Mutating a minibinder against the Cyclic-phosphate processing Receiver domain-containing protein

Target sequence: MRLWLDDLRNPVDYGYPNAIWCKNLSSFYSLLKFMSDSDIDSIHFDNDLGGDEEGYDAFLYVERELHDGKFMNLKEIHVHSSNPSAVNKFMLAREYFGNTLGIKFYRHQY

Starting binder sequence: MSKEEAVEEFFERLKRRSPSGFDSSEAREFFEENKDKSVEDLVEAMNDSADPKEKDAVAAVIAFLELLD

This is the structural model for those sequences.
């Protein structure tokens, strides 16, 4: 299963027609209440979700869960943000989780 | 997994995740009204809802449909 956290970009238009599109943090968190974390193999994060919402907060949640041994089948993290400061925050985690957990990080400039 | 087994797994997940305020007959009625909708329509409804309880209910149906696949 692929999750797609982005308020503007439709995953169908980017070649991911089977991704579940979450446009905001509350939708992302609601979905994760009921999906098994072991069924999720890929997550896409945009940081600017409109208003005061930041996708980095959802990433921090996933990072905490990874640290606790959850998301055992997560293989890919994708970053959609064009904000250099946000990209830098995501990419710091790349060095730790990529080297430790074998999770591949991808940066996209859509 | 049979359809009946998937339905029971769905309601067990819903009960675990929403123990306060959980009403199994209300949840089953909502499920029956929504289980035949497309995932795209349910995702749109989840994203557009301003009611956290409605978001959770719709998200649970989405998770069920993904469990069947």
């Amino acid at each position: 299963m692929r999750l797609w956290l982005d308020d503007l970009r439709n995953p169908v238009d980017y070649g991911y027609p089977n991704a579940i599109w979450c446009k905001n943090l509350s939708s992302f968190y609601s979905l994760l209440k009921f999906m098994s974390d072991s069924d999720i193999d890929s997550i896409h994060f945009d940081n600017d979700l409109g208003g005061d919402e930041e996708g980095y907060d959802a990433f921090l949640y996933v990072e905490r869960e990874l640290h606790d041994g959850k998301f055992m089948n997560l293989k890919e993290i994708h970053v959609h943000s064009s904000n250099p400061s946000a990209v830098n925050k995501f990419m710091l985690a790349r060095e730790y989780f990529g080297n430790t957990l074998g999770i591949k990080f991808y940066r996209h400039q859509y | 997994m049979s359809k009946e087994e998937a339905v029971e797994e769905f309601f067990e997940r819903l009960k675990r995740r929403s123990p306060s305020g959980f009403d199994s007959s209300e949840a089953r009625e909502f499920f029956e009204e929504n289980k035949d909708k497309s995932v795209e329509d349910l995702v749109e409804a989840m994203n557009d809802s301003a009611d956290p309880k409605e978001k959770d209910a719709v998200a649970a149906v989405i998770a069920f449909l993904e469990l069947l696949d």

Every structure and every change in binding described here was predicted by computation, and none was measured.

1. The first variant put serine in place of Lys55 and tyrosine in place of Ala60, both in the binder's fourth helix, and was expected to be a weaker binder than the start. Lys55 had hydrogen-bonded to target Asn24 and Ser27 and rested against Ser26, whereas serine bonded only to Ser30. Tyrosine kept alanine's contact with target Phe34, and binder Arg17 stopped packing against target Lys33. Either mutation could have been responsible, and the starting design remained the incumbent, the best design so far.

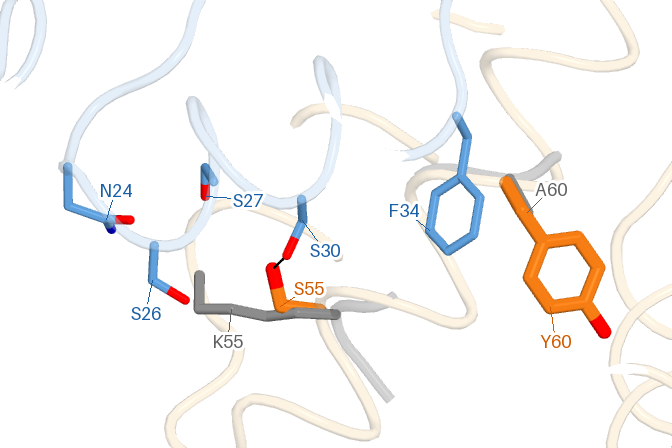
Serine in place of Lys55 and tyrosine in place of Ala60, with old side chains gray, new ones orange, and target Asn24, Ser26, Ser27, Ser30 and Phe34 blue. Here and below, any dashes link polar atoms that lie close in one sampled model; the text counts only contacts that most of the models share.

2. Alanine in place of Arg17, in the binder's first helix, was predicted to be neutral. Arginine had hydrogen-bonded to the backbone of target Lys33 and lain against Lys33 and Phe34, while alanine only grazed Lys33. Those contacts apparently added little, perhaps because immobilizing a flexible side chain offsets what it gains. The incumbent stayed.

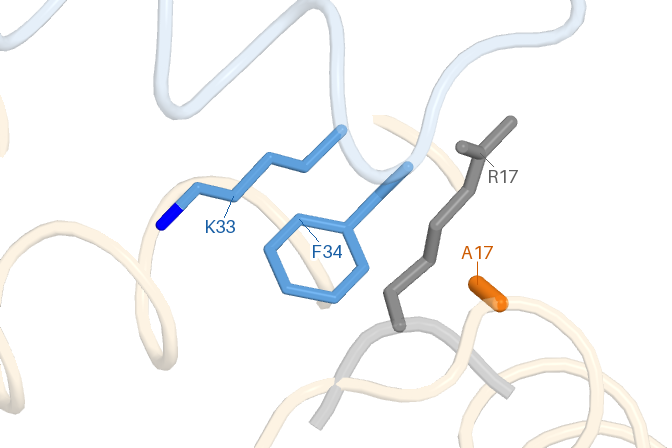
Alanine in place of binder Arg17, beside target Lys33 and Phe34.

3. With aspartate in place of Asn47 in helix 3 and aspartate in place of Ala59 in helix 4, the design was expected to be a far weaker binder. Asn47 had made hydrogen bonds to target Trp21, Lys23, Asn24 and Ser27, and Ala59 had nestled against Ser30, Leu31 and Phe34. The variant could not be placed reliably on the target and was dropped. Burying negative charge plausibly hurt at either site, but the two effects could not be separated.

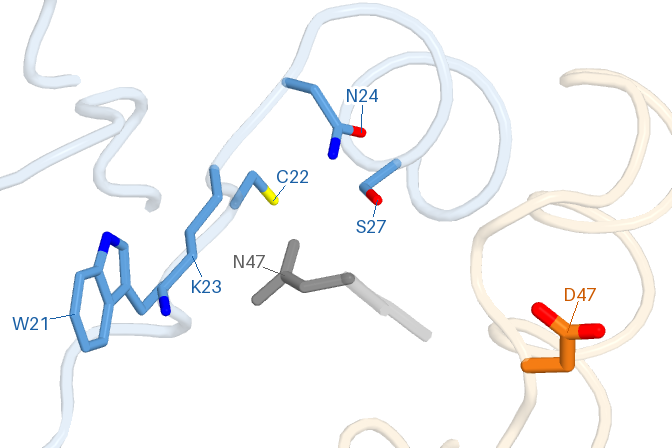
Aspartate in place of binder Asn47, overlaid on the incumbent's pose, with target Trp21 through Asn24 and Ser27.

4. Arginine in place of Val39, in the binder's third helix, left predicted binding about the same. Valine had scarcely reached target Ile20; the longer arginine lay against target Asn18 and hydrogen-bonded to its backbone. Meanwhile, binder Lys55 lost its bond to target Asn24 and gained contact with Ser30. The exchange brought no evident advantage and was not kept.

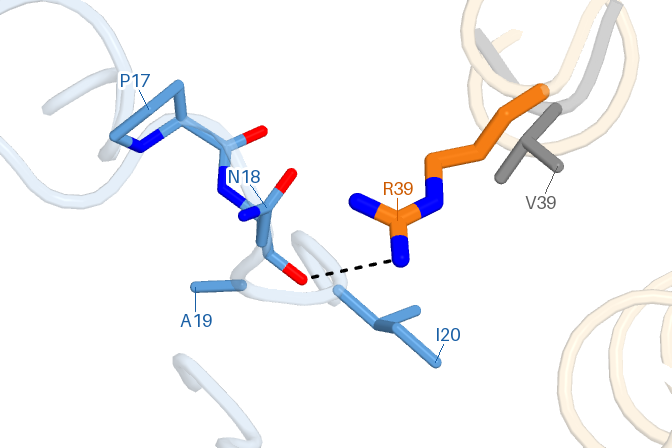
Arginine in place of binder Val39, near target Pro17, Asn18, Ala19 and Ile20.

5. The prediction for phenylalanine in place of binder Arg17 was neutral. The ring preserved the packing against target Lys33 and Phe34 but could not supply arginine's hydrogen bond. Binder Arg13 gained packing with target Phe34, as did binder Glu66 with target Met35, yet these additions did not displace the incumbent.

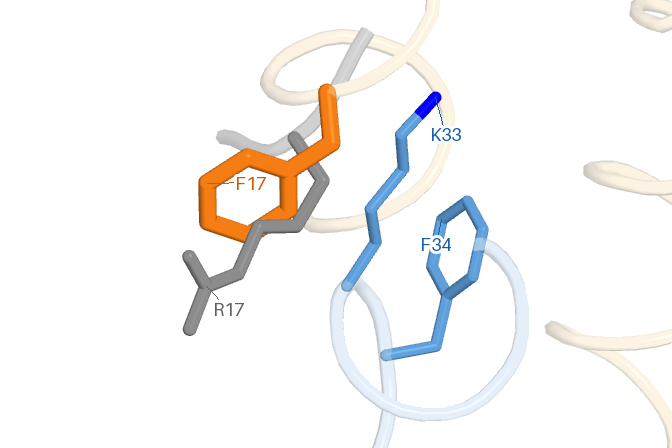
Phenylalanine in place of binder Arg17, with target Lys33 and Phe34.

6. A variant with phenylalanine in place of Val43, in helix 3, was expected to bind about as well as the incumbent. Valine had touched target Trp21, and the larger ring covered Ile20 as well. Binder Arg13 gained packing with target Phe34, while binder Lys55 traded its bond to target Asn24 for contact with Ser30. Extra hydrophobic bulk seemed to offer little here, so valine stayed.

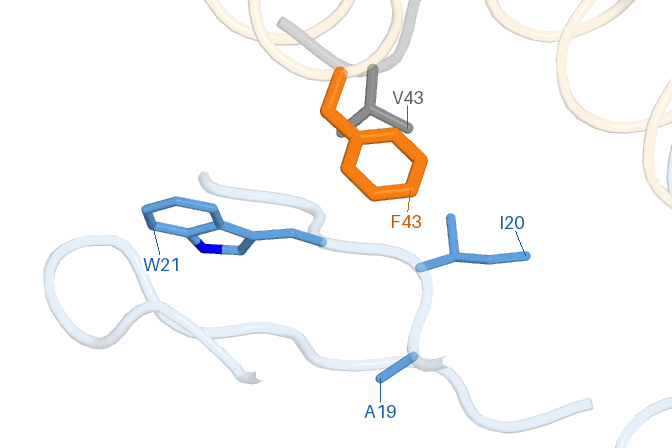
Phenylalanine in place of binder Val43, beside target Ala19, Ile20 and Trp21.

7. Tyrosine in place of binder Asn47 was predicted to be severely deleterious. Asparagine's small amide, both a donor and an acceptor of hydrogen bonds, had engaged the backbone of target Trp21 and Lys23 and the side chain of Ser27 while fitting against Cys22 and Lys23. No dependable model of the new complex emerged. A bulky ring probably could neither fit that space nor reproduce those bonds, and the mutation was discarded.

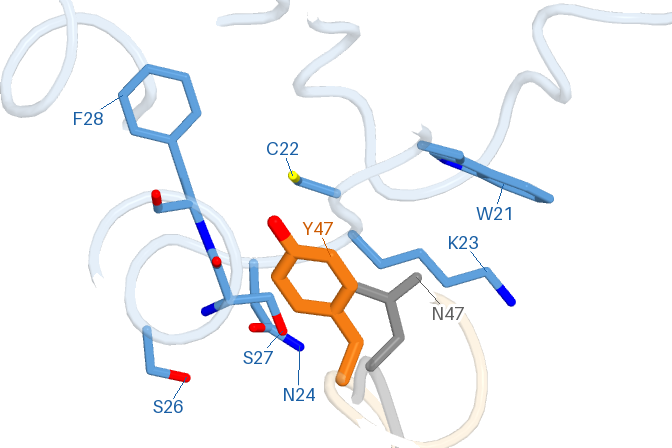
Tyrosine in place of binder Asn47, superimposed on the incumbent's pose, with target Trp21 through Asn24 and Ser26 through Phe28.

8. Glycine in place of binder Arg17 was predicted to make no appreciable difference. Arginine's hydrogen bond and packing gave way to faint contact with target Lys33 and Phe34. Together with the alanine and phenylalanine variants, this suggested that position 17 was tolerant despite lying at the interface. The incumbent was retained.

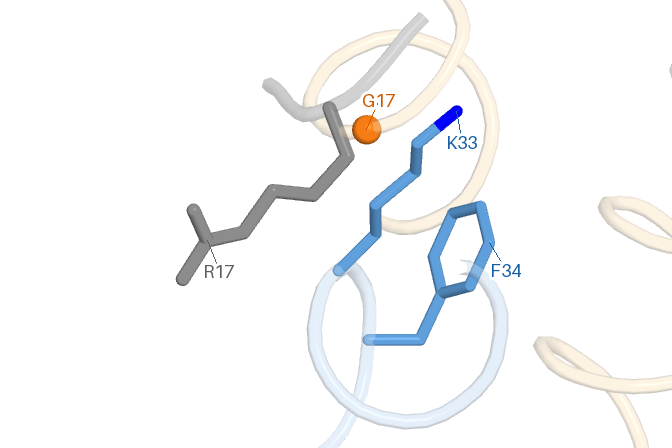
Glycine in place of binder Arg17, next to target Lys33 and Phe34.

9. A much weaker binder was expected from lysine in place of Met46, in helix 3. Methionine had packed against target Ser27 and hydrogen-bonded to it through its own backbone. The variant's position on the target was too uncertain for its contacts to be read. Lysine is similarly long but ends in a charge, which may have been unwelcome in a space suited to a nonpolar chain. Methionine was kept.

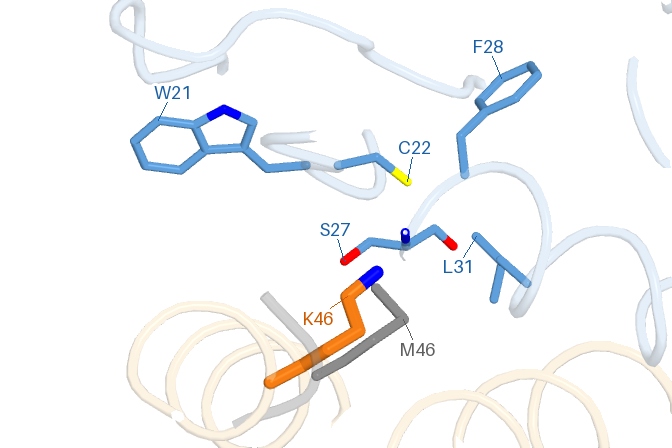
Lysine in place of binder Met46, laid over the incumbent's pose, with target Trp21, Cys22, Ser27, Phe28 and Leu31.

10. Alanine in place of Asp56, in the binder's fourth helix, was predicted to be deleterious. Aspartate had formed a salt bridge with target Lys33 and a hydrogen bond with Ser30, besides touching Lys33 and Phe34. Alanine retained only the Phe34 contact. The carboxylate's polar pairings therefore appeared to matter, and the incumbent stood.

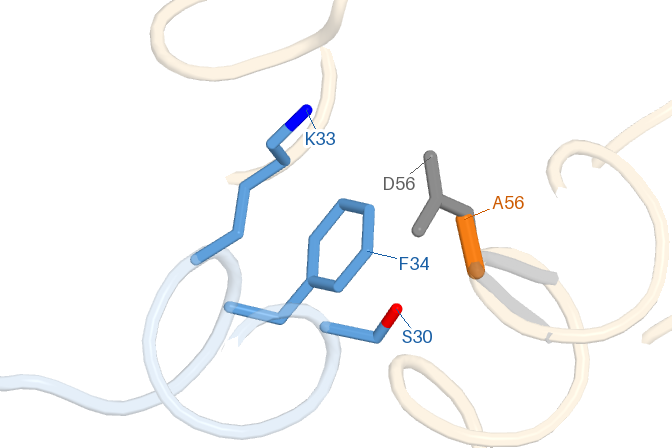
Alanine in place of binder Asp56, with target Ser30, Lys33 and Phe34.

11. With threonine in place of Met46, the design was expected to be a far weaker binder. The backbone hydrogen bond to target Ser27 survived, but the packing against that residue disappeared, and binder Lys55 lost its bond to target Asn24. Threonine is short, branched near the backbone and less suited to helices. This rejected variant and the lysine one suggested that the site needed both length and nonpolar character.

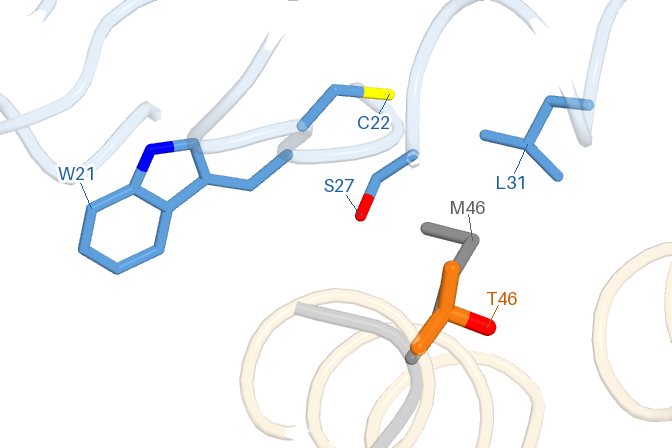
Threonine in place of binder Met46, near target Trp21, Cys22, Ser27 and Leu31.

12. Isoleucine in place of Leu14, in the binder's first helix, came out neutral in the prediction. Both side chains lay against target Phe34, and binder Arg17 gained a hydrogen bond to the backbone of target Met35. The aromatic ring seemed to accept either of these equally sized hydrocarbon neighbors. Leucine was carried forward.

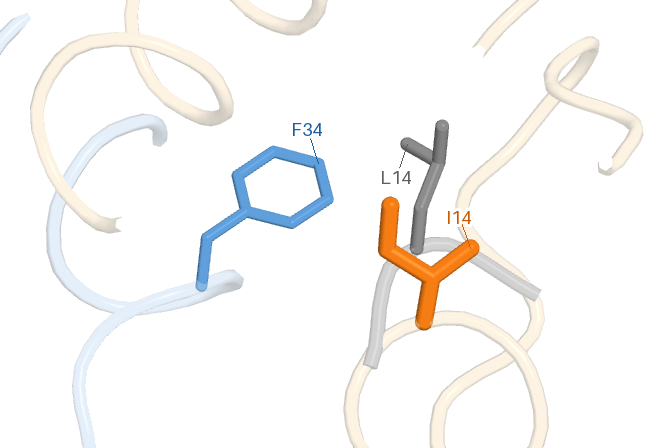
Isoleucine in place of binder Leu14, beside target Phe34.

13. The next variant combined isoleucine in place of Pro19, in a loop, with serine in place of Val43, in helix 3, and was expected to be a stronger binder. Proline had made no consistent contact, whereas isoleucine settled against target Phe34, as did binder Phe22. Serine gave up valine's packing on target Trp21, only brushing it and Ile20. Binder Ile62 gained contact with target Ile20, and binder Arg17 bonded to the Phe34 backbone, although binder Arg17 and Asp56 both lost packing against target Lys33. Fuller burial of Phe34 was a plausible explanation, but neither mutation was tested alone. Both passed into the new incumbent.

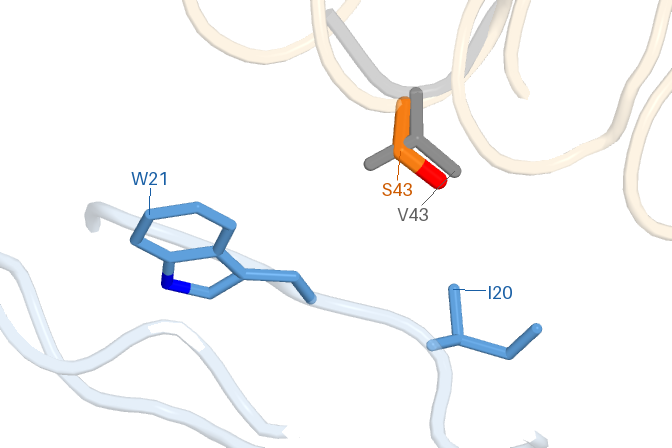
Serine in place of binder Val43, with target Ile20 and Trp21.

14. Isoleucine in place of binder Lys55 was predicted to be neutral against this incumbent. It kept the contact with target Ser26 while giving up the hydrogen bonds to Asn24 and Ser27. Those bonds may have been worth little because water can satisfy the same polar groups. The mutation was not adopted.

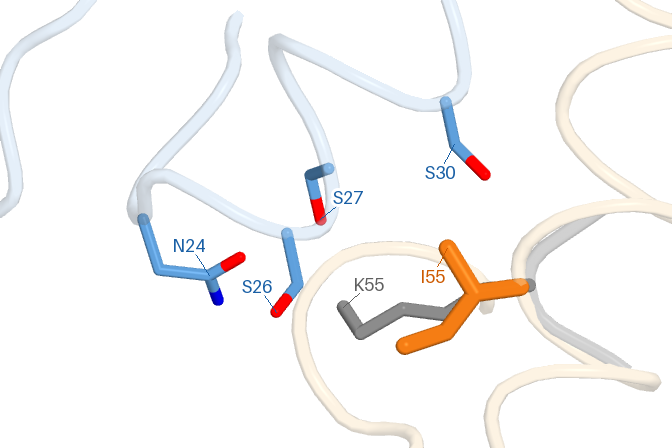
Isoleucine in place of binder Lys55, near target Asn24, Ser26, Ser27 and Ser30.

15. No real change in binding was expected from lysine in place of Glu40, in the binder's third helix. Glutamate had only skimmed target Pro17, and lysine found no lasting partner. The position was probably too peripheral for a charge reversal to matter, and the incumbent remained.

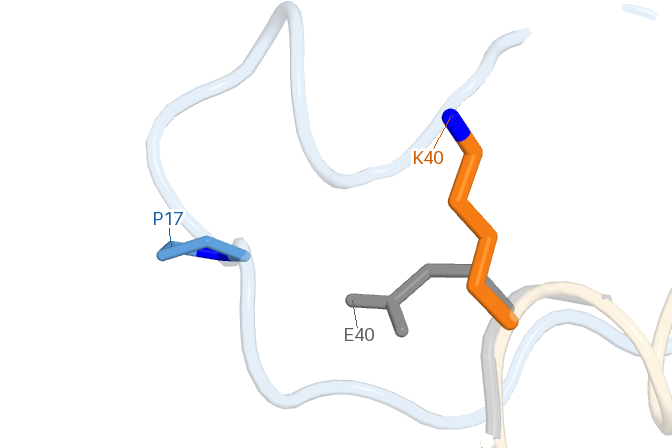
Lysine in place of binder Glu40, with target Pro17.

16. Aspartate in place of binder Asn47, together with leucine in place of Ala63 in helix 4, was predicted to be deleterious. Aspartate kept most of asparagine's contacts but lost the bond to the backbone of target Trp21, consistent with its lack of a side-chain donor. Leucine added target Met1 and Leu31 to alanine's contacts with Phe34 and Met35. Nearby, binder Ser43 bonded to the Trp21 backbone, and binder Met46 gained packing with target Cys22 and Leu31 but lost its bond to Ser27. Binder Arg17 and Ile62 also lost their recently gained contacts. The disturbed network around position 47 was a reasonable suspect, though crowding by leucine could not be excluded. Neither mutation was kept.

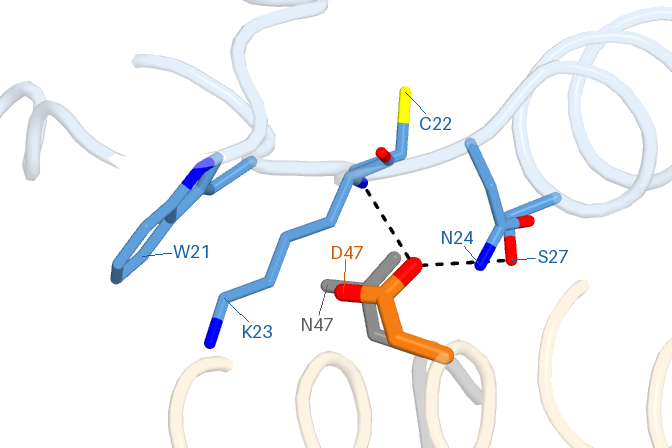
Aspartate in place of binder Asn47, beside target Trp21 through Asn24 and Ser27.

17. Leucine in place of Ala60, in helix 4, was predicted to be beneficial. Both binder residues packed against target Phe34, so the gain involved no new partner. Leucine probably covered more of the nonpolar ring while remaining comfortable in a helix. Size alone might not have sufficed, since the earlier variant carrying tyrosine here had fared worse, albeit with a second mutation. The leucine variant became the incumbent.

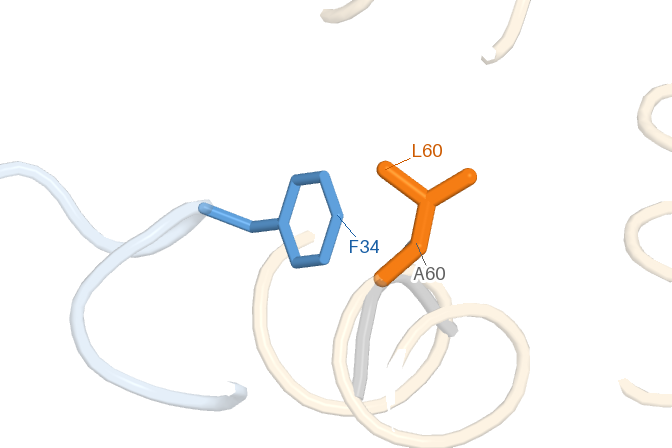
Leucine in place of binder Ala60, next to target Phe34.

18. Arginine in place of Lys55 and serine in place of Leu60 gave what was expected to be a weaker binder. In the incumbent, lysine had hydrogen-bonded to target Asn24, Ser26 and Ser27; arginine merely lay against Ser26 and Ser30. Serine still touched target Phe34, and binder Ile19 gained contact with target Lys33. Since lysine's bonds had seemed dispensable earlier, a small polar residue beside Phe34 was the likelier cause, though it was not isolated. The incumbent held.

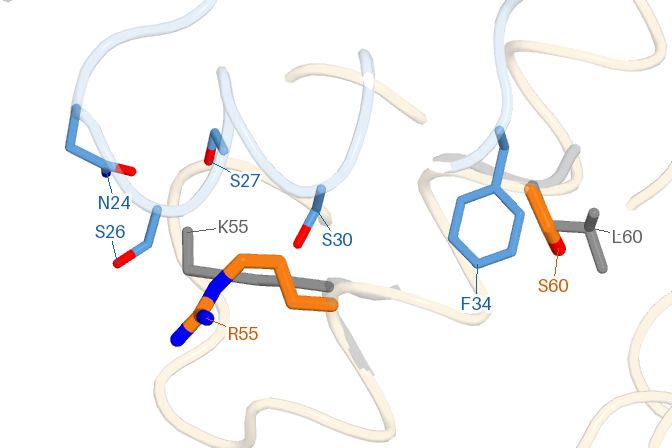
Arginine in place of binder Lys55 and serine in place of Leu60, with target Asn24, Ser26, Ser27, Ser30 and Phe34.

19. The pairing of valine in place of binder Leu14 with serine in place of Leu60 was predicted to be deleterious. Both smaller residues still reached target Phe34, and binder Ile19 and Asp56 gained packing against target Lys33, so the contacts alone did not explain the loss. Thinner hydrophobic cover over Phe34 would fit both variants containing Ser60, although valine may also have contributed. This variant was set aside.

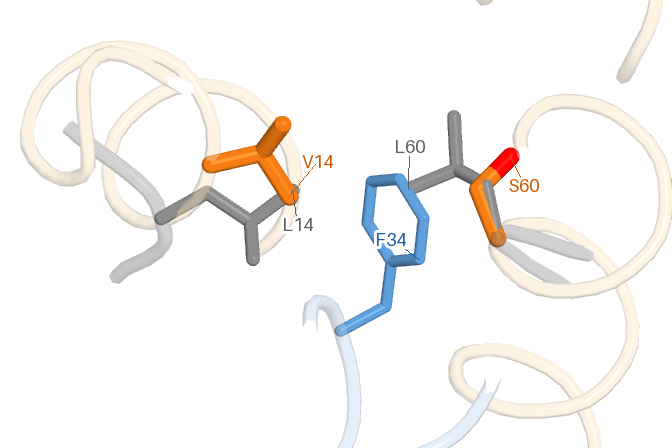
Valine in place of binder Leu14 and serine in place of Leu60, beside target Phe34.

The best design overall was variant 17, expected to be a stronger binder than the start and modelled with a confident interface. It carried isoleucine in place of Pro19, serine in place of Val43 and leucine in place of Ala60.

Final binder sequence: MSKEEAVEEFFERLKRRSISGFDSSEAREFFEENKDKSVEDLSEAMNDSADPKEKDAVALVIAFLELLD

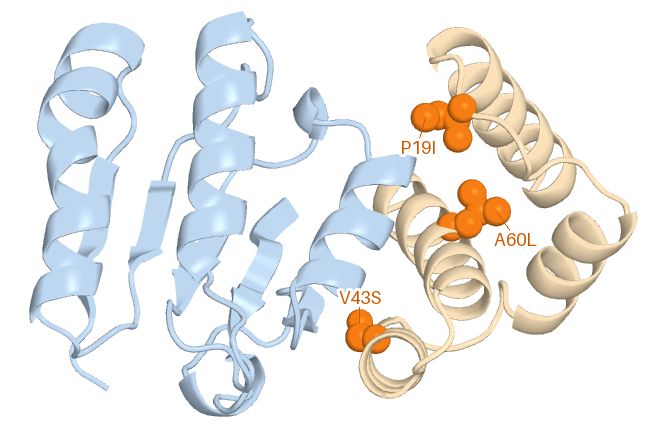
The whole final complex, with the target pale blue, the binder pale orange and the side chains that differ from the start as orange spheres.

The predictions favored a binder that surrounded target Phe34 with nonpolar side chains. Leucine at binder position 60 had the most direct support, and it worked alongside leucine or isoleucine at 14, isoleucine at 19, and alanines at 59 and 63. The evidence for positions 19, 59 and 63 came only from paired mutations. The predictions also favored three anchors on the binder: the amide of Asn47 against the target backbone at Trp21 and Lys23, the long nonpolar chain of Met46 beside target Ser27, and the carboxylate of Asp56 facing target Ser30 and Lys33.

Binder positions 17, 39, 40, 43 and 55 tolerated the single mutations tried, with no predicted reward for added contacts. The changes most clearly disfavored were a bulky ring at 47, a charged or short polar residue at 46, and removal of the acid at 56. With less certainty, because they came in pairs, the predictions also argued against aspartate at 47 or 59, leucine at 63, and serine or tyrosine at 60.